The target is aminodeoxychorismate/anthranilate synthase component II from Flavobacteriia, or possibly one domain of it: MTQKILLIDNYDSFTYNLVHYIEALDYHVDIYRNDALGTIDINKYQKVIISPGPGLPDESGDLMDFLQRHQQTKSILGICLGQQAIAQLFGGQLKALPHVKHGISETITHMSNDCIYKDIPETFEVGLYYSWYVTQLPESIVVTAQSEEGIPMSIKHNQYDISAVQYHPESIMTPLGKQILKNWLHHADQ

The starting binder is a nanobody of 122 residues: QVQLVESGGGSVQPGESLRLSCQASGRGSRLLLMAWYRQAPGKQRELVARIAYAGVAKYGDSAWGRFTISRDNTRNTVYLQMTSLNVEDTAVYYCNGQRYSSREGGRQLEYWGRGTQVTVSS

Folding the sequences together gives this model.
Amino acid sequence: MTQKILLIDNYDSFTYNLVHYIEALDYHVDIYRNDALGTIDINKYQKVIISPGPGLPDESGDLMDFLQRHQQTKSILGICLGQQAIAQLFGGQLKALPHVKHGISETITHMSNDCIYKDIPETFEVGLYYSWYVTQLPESIVVTAQSEEGIPMSIKHNQYDISAVQYHPESIMTPLGKQILKNWLHHADQ
Amino acid sequence: QVQLVESGGGSVQPGESLRLSCQASGRGSRLLLMAWYRQAPGKQRELVARIAYAGVAKYGDSAWGRFTISRDNTRNTVYLQMTSLNVEDTAVYYCNGQRYSSREGGRQLEYWGRGTQVTVSS
């Protein structure tokens, strides 16, 4: 039984690293750029990944319309830009970092309140490539991991099957990233 | 480039209702967070209501329970349904929207309409 994953590609430089990890876990990935989302037969997919990408959610083609349409019916994981899009969808805001972080590793702490962290140590290393962070999150959005400075490093919706991470699970600088992706991919009907 | 145009203001008697509309147009007019503010004579501008792209709303204290914000994302339009109006609701009502841009090192952009007058008098 081969499961198909919909990957929305926000023109990300690391897209095939992400695809490689997913396919190594025995999932097939269909990729659509964020400006071609109207062509998707959405009924073929239950699980959707929102890739990293340059720019901001306001600049990501059809992404925000797609998310608004499917927020209640699909299992969604947002990565980097995808976390920012999910936060903004529900009324969160963005704030620029005082110092851009590109290609660094940091230790973050998860709160054991998302299935993606099953068997993940409470503190772990992540690769970071971002200049903006989510803030002023609405009550419908729960923080599931944070940096030492208190920056949300992962979030989830308190009702819909939506999770997001600011870090890059597909990065070599996130050693546990494949396990985190596996935890999300294997969470189908619990 | 983004333009916000309000409509639906006017004069009414206490207890009546009005519906304000604001249409966003121009490049970048898909505004993920939109809001209504108001400014009564002699007062500071205050938030009336705010709405996210998903439709999640937040209300200022003066609007709680009487006003409803909604949006139609296919038309880039936000609405404010005002009921049980009283004289303290007399103000200019302004449409507001926000977006973020990666241009020029990244920044938050904020847009305002010219406002529409609401007058409640007996």
């Amino acid at each position: 039984m081969t499961q198909k994953i919909l990957l929305i590609d926000n023109y990300d430089s690391f897209t095939y690293n992400l695809v490689h990890y997913i396919e190594a876990l025995d999932y097939h990935v269909d990729i659509y750029r964020n400006d071609a989302l109207g062509t998707i037969d959405i009924n073929k997919y239950q699980k959707v990944i929102i890739s990293p990408g340059p720019g901001l959610p306001d600049e990501s083609g059809d992404l925000m319309d797609f998310l608004q349409r499917h927020q209640q019916t699909k299992s969604i994981l947002g990565i980097c830009l995808g976390q920012q899009a999910i936060a903004q969808l529900f009324g969160g805001q963005l704030k620029a970092l005082p110092h851009v972080k590109h290609g660094i590793s940091e230790t973050i702490t998860h709160m054991s309140n998302d299935c993606i962290y099953k068997d993940i140590p409470e503190t772990f290393e992540v690769g970071l490539y971002y200049s903006w962070y989510v803030t002023q999150l609405p009550e419908s959005i729960v923080v599931t991991a944070q940096s030492e400075e208190g920056i949300p490093m992962s979030i989830k919706h308190n009702q819909y099957d939506i999770s997001a991470v600011q870090y890059h699970p597909e990065s070599i600088m996130t050693p546990l990233g494949k396990q985190i992706l596996k935890n999300w991919l294997h969470h189908a009907d619990q | 480039q983004v333009q916000l145009v309000e409509s639906g203001g006017g004069s009414v008697q206490p207890g009546e209702s009005l519906r304000l509309s604001c249409q966003a147009s121009g490049r970048g007019s898909r505004l993920l967070l939109m809001a209504w503010y108001r400014q009564a004579p002699g007062k500071q501008r205050e938030l009336v209501a705010r709405i996210a792209y998903a439709g999640v709303a937040k209300y200022g204290d003066s609007a709680w329970g009487r006003f409803t914000i909604s949006r139609d994302n296919t038309r880039n339009t936000v609405y404010l349904q005002m009921t049980s109006l009283n004289v303290e609701d007399t103000a200019v009502y302004y449409c507001n929207g926000q977006r973020y841009s990666s241009r020029e090192g990244g920044r938050q952009l904020e847009y305002w309409g010219r406002g529409t007058q609401v007058t409640v008098s007996s």

Residues are numbered sequentially along each chain, not by an antibody scheme. Every structure here is predicted, and every change in binding is a computational model's judgment of those structures, not a measurement.

The site has a helical side, with the target's Met64, Asp65, Gln68, Gln88, Leu89 and Phe90, and a strand side, with Gln93, Leu94 and Trp132. A target loop supplies the acidic Asp58 and Glu59. The binder's CDR1 and CDR2 lie mainly against the helices, while CDR3 reaches the strands and the acidic loop. Each candidate is built on the baseline, the best design so far, and compared with it.

The first candidate is S102R/R107K, both in CDR3. The binder's Ser102 hydrogen-bonds to the target's Glu59 through side chain and backbone, while Arg107 only grazes the target's Trp132. Scoring S102R/R107K suggests better binding. Arg102 forms a salt bridge with Glu59 and lies against the target's Gly55 and Leu56, while Lys107 stays marginal. A long, positive side chain plausibly suits this acidic loop, though neither change is tested alone. The binder's Arg30 loses a salt bridge with the target's Asp65, but both changes enter the baseline.

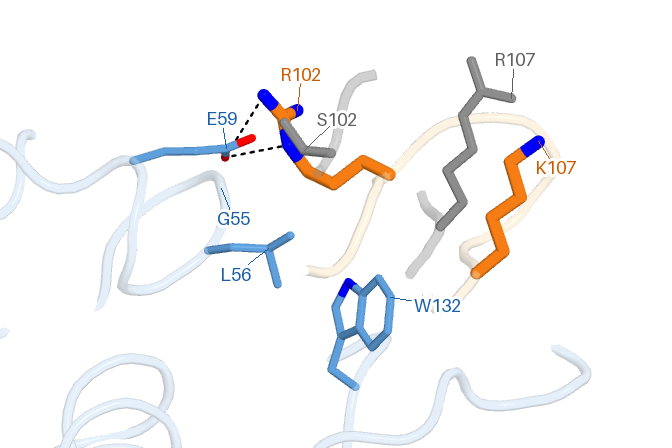
S102R/R107K beside the target's Gly55, Leu56, Glu59 and Trp132, with old side chains gray, new ones orange and target residues blue. Here and below, any dashes link polar atoms that lie close in one sampled model; the discussion ignores those that don't recur across predictions.

G105W replaces a CDR3 glycine that hardly reaches the target's Ala96 and Leu97. Introduced into this binder, G105W is a predicted setback. Trp105 packs against the target's Ala96, Val100 and Ser131 and hydrogen-bonds to the Leu97 backbone. The binder's Arg99 also gains a salt bridge with Glu59, while its Tyr100 stops packing against Gln93. These mostly added contacts do not explain the result; perhaps the loop needs glycine's flexibility here.

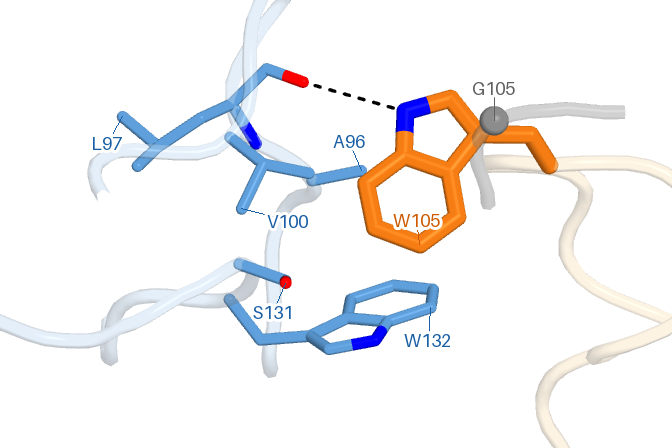
G105W with the target's Ala96, Leu97, Val100, Ser131 and Trp132.

Y53E/R99N alters two loops. In CDR2, Tyr53 rests against the target's Met64, Asp65, Gln68 and Leu89 and hydrogen-bonds to Asp65; in CDR3, Arg99 forms a salt bridge with the target's Asp58. In the Y53E/R99N variant, the binder's predicted hold is far weaker, and no reliable binding pose emerges. Trading the ring for a negative charge near Asp65 and removing Asp58's positive partner could each be costly.

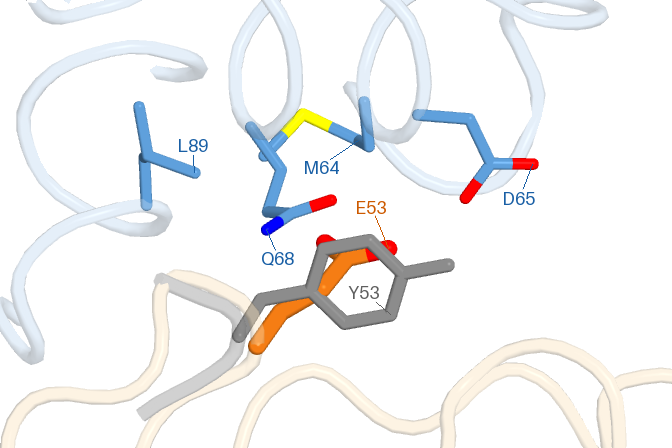
Y53E laid onto the baseline's pose, with the target's Met64, Asp65, Gln68 and Leu89.

Next comes R30H/Y100Q. Arg30, in CDR1, hydrogen-bonds to the backbone of the target's Gly61. Tyr100 packs against the target's Gln88, Gln93, Leu94 and Trp132, with hydrogen bonds to Gln93 and the Leu94 backbone. Scoring this pair suggests much poorer binding. His30 finds no lasting contact. Gln100 keeps the Leu94 interactions and hydrogen-bonds to Gln88, but loses Gln93 and Trp132. Despite new backbone hydrogen bonds elsewhere, Arg102 also gives up its salt bridge and its contact with Leu56. Glutamine probably cannot replace the ring's broad surface, although His30 may share the blame.

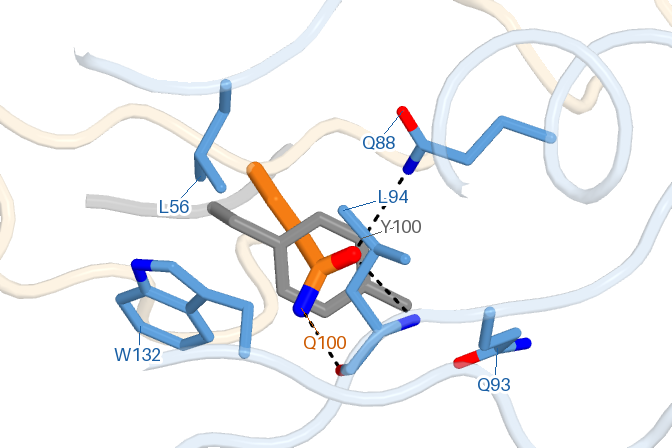
Y100Q with the target's Leu56, Gln88, Gln93, Leu94 and Trp132.

R30K/A52I changes Arg30, with its bond to Gly61, and CDR2's Ala52, which sits against the target's Phe90. Together, these changes are predicted to be a large setback, and the model cannot place the binder with confidence. Lysine keeps the positive charge, so the likelier problem is a branched isoleucine crowding the space beside Phe90.

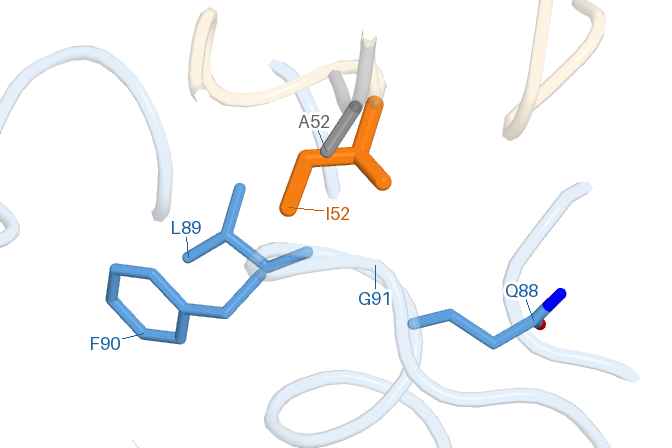
A52I laid onto the baseline's pose, with the target's Gln88, Leu89, Phe90 and Gly91.

In L32F/S101G, the CDR1 leucine being replaced nestles among the target's Asp58, Met64 and Gln88, while CDR3's Ser101 only brushes Leu56 and Trp132. This variant's computed hold is far weaker, with no dependable pose. Phenylalanine may fit the leucine's space badly, and glycine may loosen CDR3 right next to Tyr100; the pair cannot separate these effects.

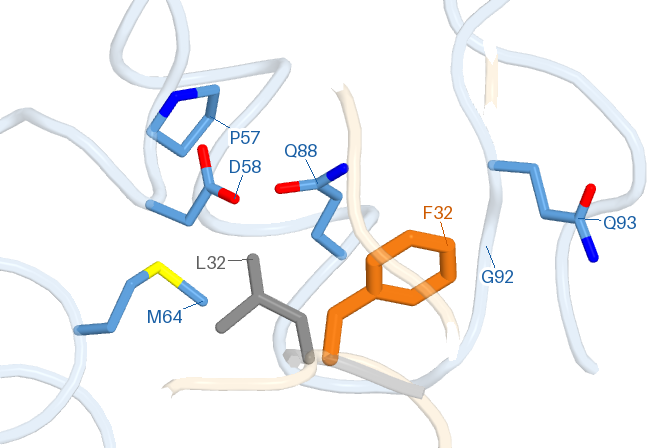
L32F with the target's Pro57, Asp58, Met64, Gln88, Gly92 and Gln93.

Y53N changes only the tyrosine that covers the target's Met64, Asp65, Gln68 and Leu89. Scoring Y53N suggests much poorer binding, and the binder's position becomes uncertain. Asparagine can form hydrogen bonds, but it probably lacks the reach and surface to span both helices. Replacing Tyr53 can thus cause a large predicted loss even without adding a negative charge.

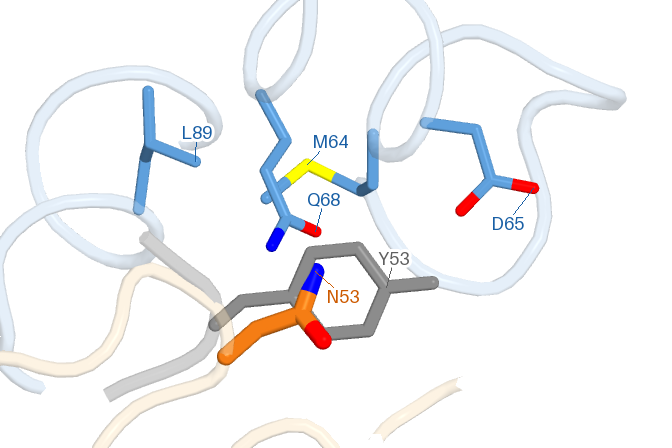
Y53N with the target's Met64, Asp65, Gln68 and Leu89.

L32G removes the side chain that packs against the target's Asp58, Met64 and Gln88. On its own, L32G is a severe predicted setback, leaving no trustworthy pose. Glycine presumably leaves a hollow where leucine shields Met64 from water, and it may also make CDR1 floppier.

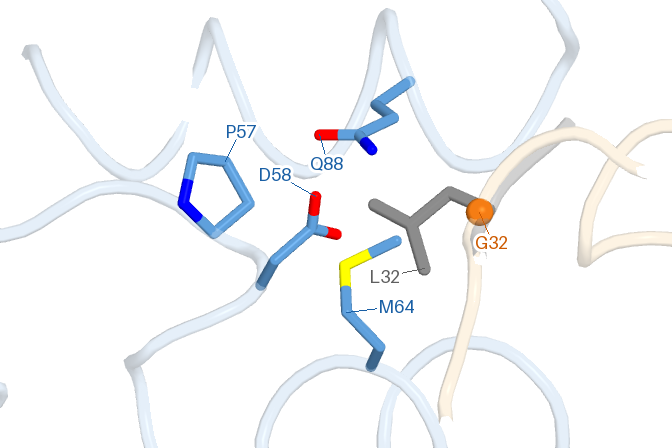
L32G with the target's Pro57, Asp58, Met64 and Gln88.

L32I/Y53F makes conservative swaps at the two residues that share the target's Met64, one of which, Tyr53, also hydrogen-bonds to Asp65. In this variant, the modelled hold is far weaker, and no convincing complex forms. Isoleucine branches closer to the backbone than leucine, and phenylalanine lacks tyrosine's hydroxyl. Either could be responsible, so this patch may need precise shape or hydrogen bonding as well as hydrophobic bulk.

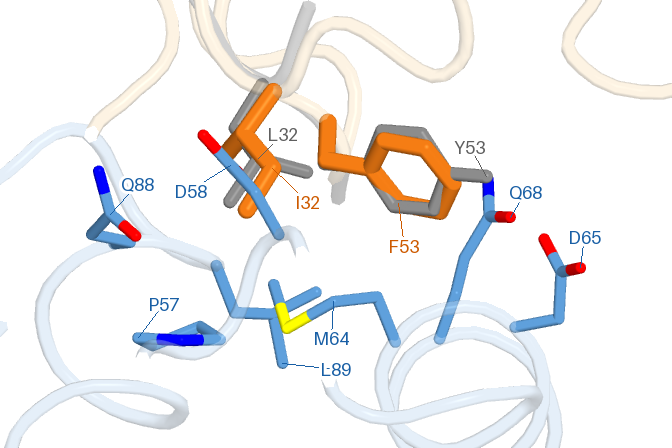
L32I/Y53F with the target's Pro57, Asp58, Met64, Asp65, Gln68, Gln88 and Leu89.

R30K/L33I stays within CDR1, where Arg30 bonds to the target's Gly61 and Leu33 lightly touches Gly91 and Gln93. Scoring R30K/L33I suggests poorer binding. Lys30 keeps the Gly61 bond and adds a salt bridge with Asp65, and Ile33 packs against Gly91. The binder's Arg50 and Gln98 gain hydrogen bonds to the Gly91 backbone and Gln93 respectively, while Tyr100 loses its packing against Gln93. The contacts offer no clear explanation. Since Lys30 permits a defined pose here, suspicion for the earlier R30K/A52I result falls more on Ile52.

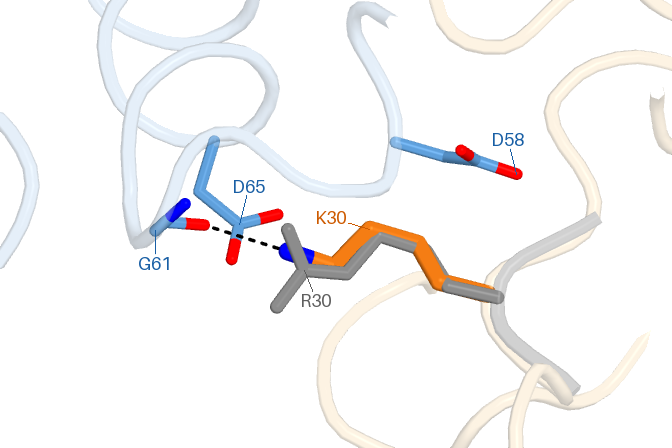
R30K with the target's Asp58, Gly61 and Asp65.

Y100H/K107R replaces the tyrosine lying across the target's Gln88, Gln93, Leu94 and Trp132, and restores the original arginine where Lys107 skims Trp132. Introduced together, these are a large predicted setback. His100 still packs against Leu94 and Trp132, but loses Gln88, Gln93 and the hydrogen bonds, and Arg107 makes no consistent contact. Position 107 contributes little either way, so the likelier cause is that histidine, like glutamine, cannot match tyrosine's combination of reach and surface.

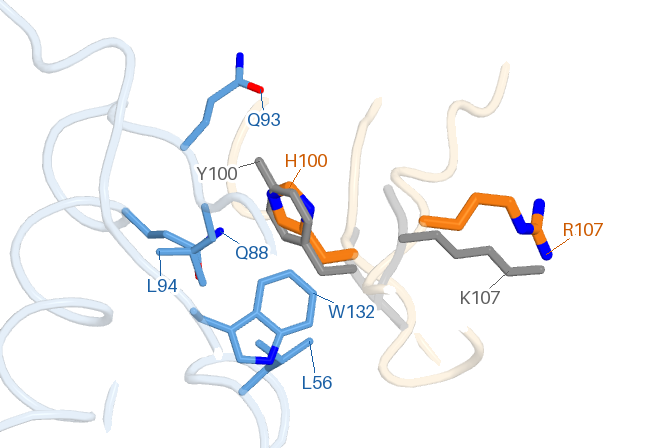
Y100H/K107R with the target's Leu56, Gln88, Gln93, Leu94 and Trp132.

G105Y/K107R changes two CDR3 residues at the fringe of the interface, Gly105 near the target's Ala96 and Leu97, and Lys107 near Trp132. The variant's predicted hold is weaker. Tyr105 scarcely meets Ala96, Arg107 has no stable partner, and Tyr100 stops packing against Gln88. Both aromatic replacements at 105 coincide with Tyr100 losing some packing, which hints that bulk here disturbs the loop, though K107R may also contribute.

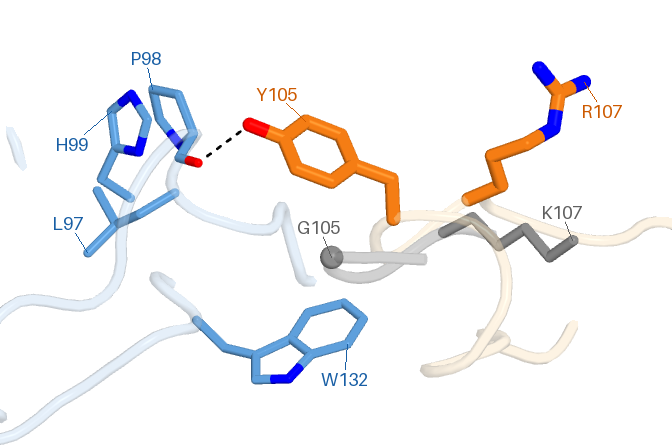
G105Y/K107R with the target's Leu97, Pro98, His99 and Trp132.

A54P replaces a CDR2 alanine that packs against the target's Leu89 and Phe90 and forms a backbone-to-backbone hydrogen bond with Leu89. Scoring A54P suggests much poorer binding, with no well-defined pose. Proline has no backbone NH to donate and restricts the shape of the turn, so it probably breaks this close approach to the helix.

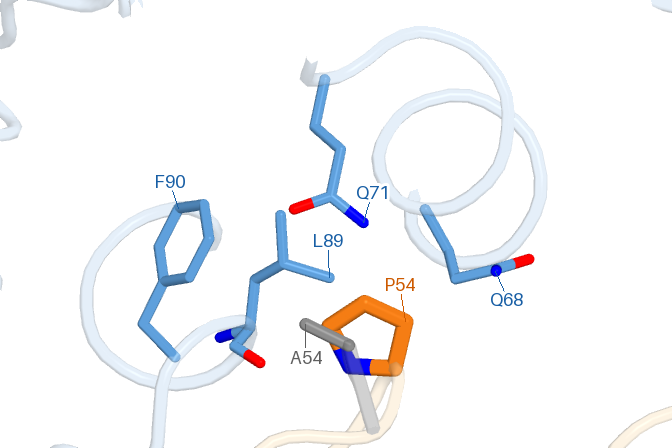
A54P laid onto the baseline's pose, with the target's Gln68, Gln71, Leu89 and Phe90.

G106L replaces a CDR3 glycine that makes only faint contact with the target's Ala96 and Trp132. Introduced into this binder, G106L is a predicted improvement. Leu106 packs against the target's Leu56, Leu94, Lys95, Ala96 and Trp132. Its neighbors adjust: Tyr100 gives up packing against Gln93 and Trp132 but gains Leu56, and Arg102 now reaches Trp132. Leucine appears to fill a largely hydrophobic space that glycine leaves open. G106L joins the baseline.

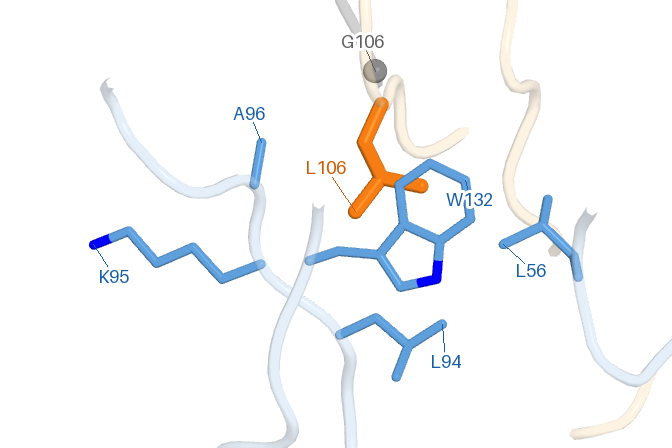
G106L with the target's Leu56, Leu94, Lys95, Ala96 and Trp132.

L32F now appears alone, replacing the leucine set among the target's Asp58, Met64 and Gln88. In the L32F variant, the predicted hold is weaker. Phe32 keeps Gln88 and picks up Gln93, but loses Asp58 and Met64, suggesting that the ring does not fit leucine's niche. The drop is smaller than with L32F/S101G, which could reflect either keeping Ser101 or having Leu106.

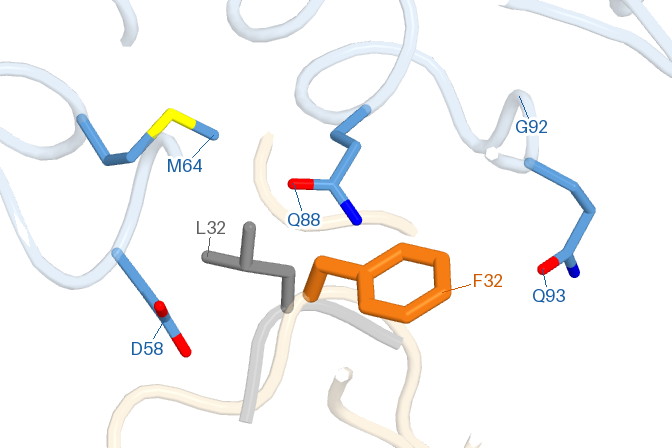
L32F with the target's Asp58, Met64, Gln88, Gly92 and Gln93.

The best design carries S102R/G106L/R107K. It has a confidently modelled interface and is predicted to bind far better than the starting nanobody: QVQLVESGGGSVQPGESLRLSCQASGRGSRLLLMAWYRQAPGKQRELVARIAYAGVAKYGDSAWGRFTISRDNTRNTVYLQMTSLNVEDTAVYYCNGQRYSRREGLKQLEYWGRGTQVTVSS

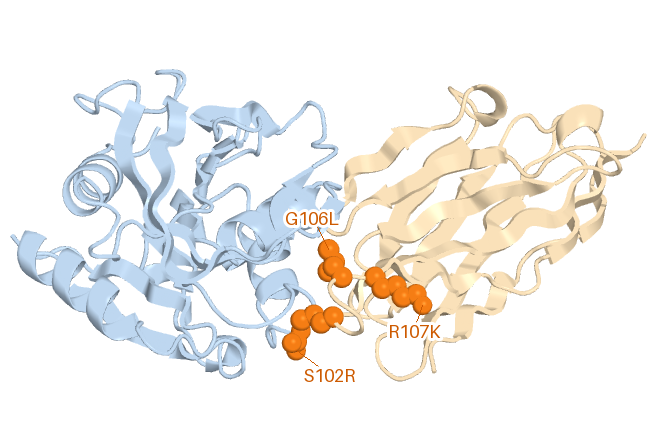
The whole final complex, with the target pale blue, the binder pale orange and the side chains that differ from the start as orange spheres.

On the target's helical side, the predictions favor keeping a close fit: the binder's Leu32 against Asp58, Met64 and Gln88, Tyr53 across the helices with its bond to Asp65, and small alanines at 52 and 54 beside Leu89 and Phe90. Arg30 supplies a hydrogen bond to the target's Gly61 backbone. On the strand side and the adjoining loop, they favor Tyr100 for packing and hydrogen bonding around Gln93 and Leu94, a long positive side chain at 102 facing Glu59, and a leucine at 106 filling the space by Leu56, Leu94 and Trp132. Lys107 is retained, with little evidence that it matters.

The predictions argue against resizing Leu32, replacing either interface tyrosine, or putting proline at 54 or an aromatic ring at 105. Bulk at 52 and loss of Arg99 also look risky, though each is seen only alongside another change. Extra contacts alone do not guarantee better predicted binding: the favored additions complement the target next to CDR3 while leaving the fit against the helices largely intact.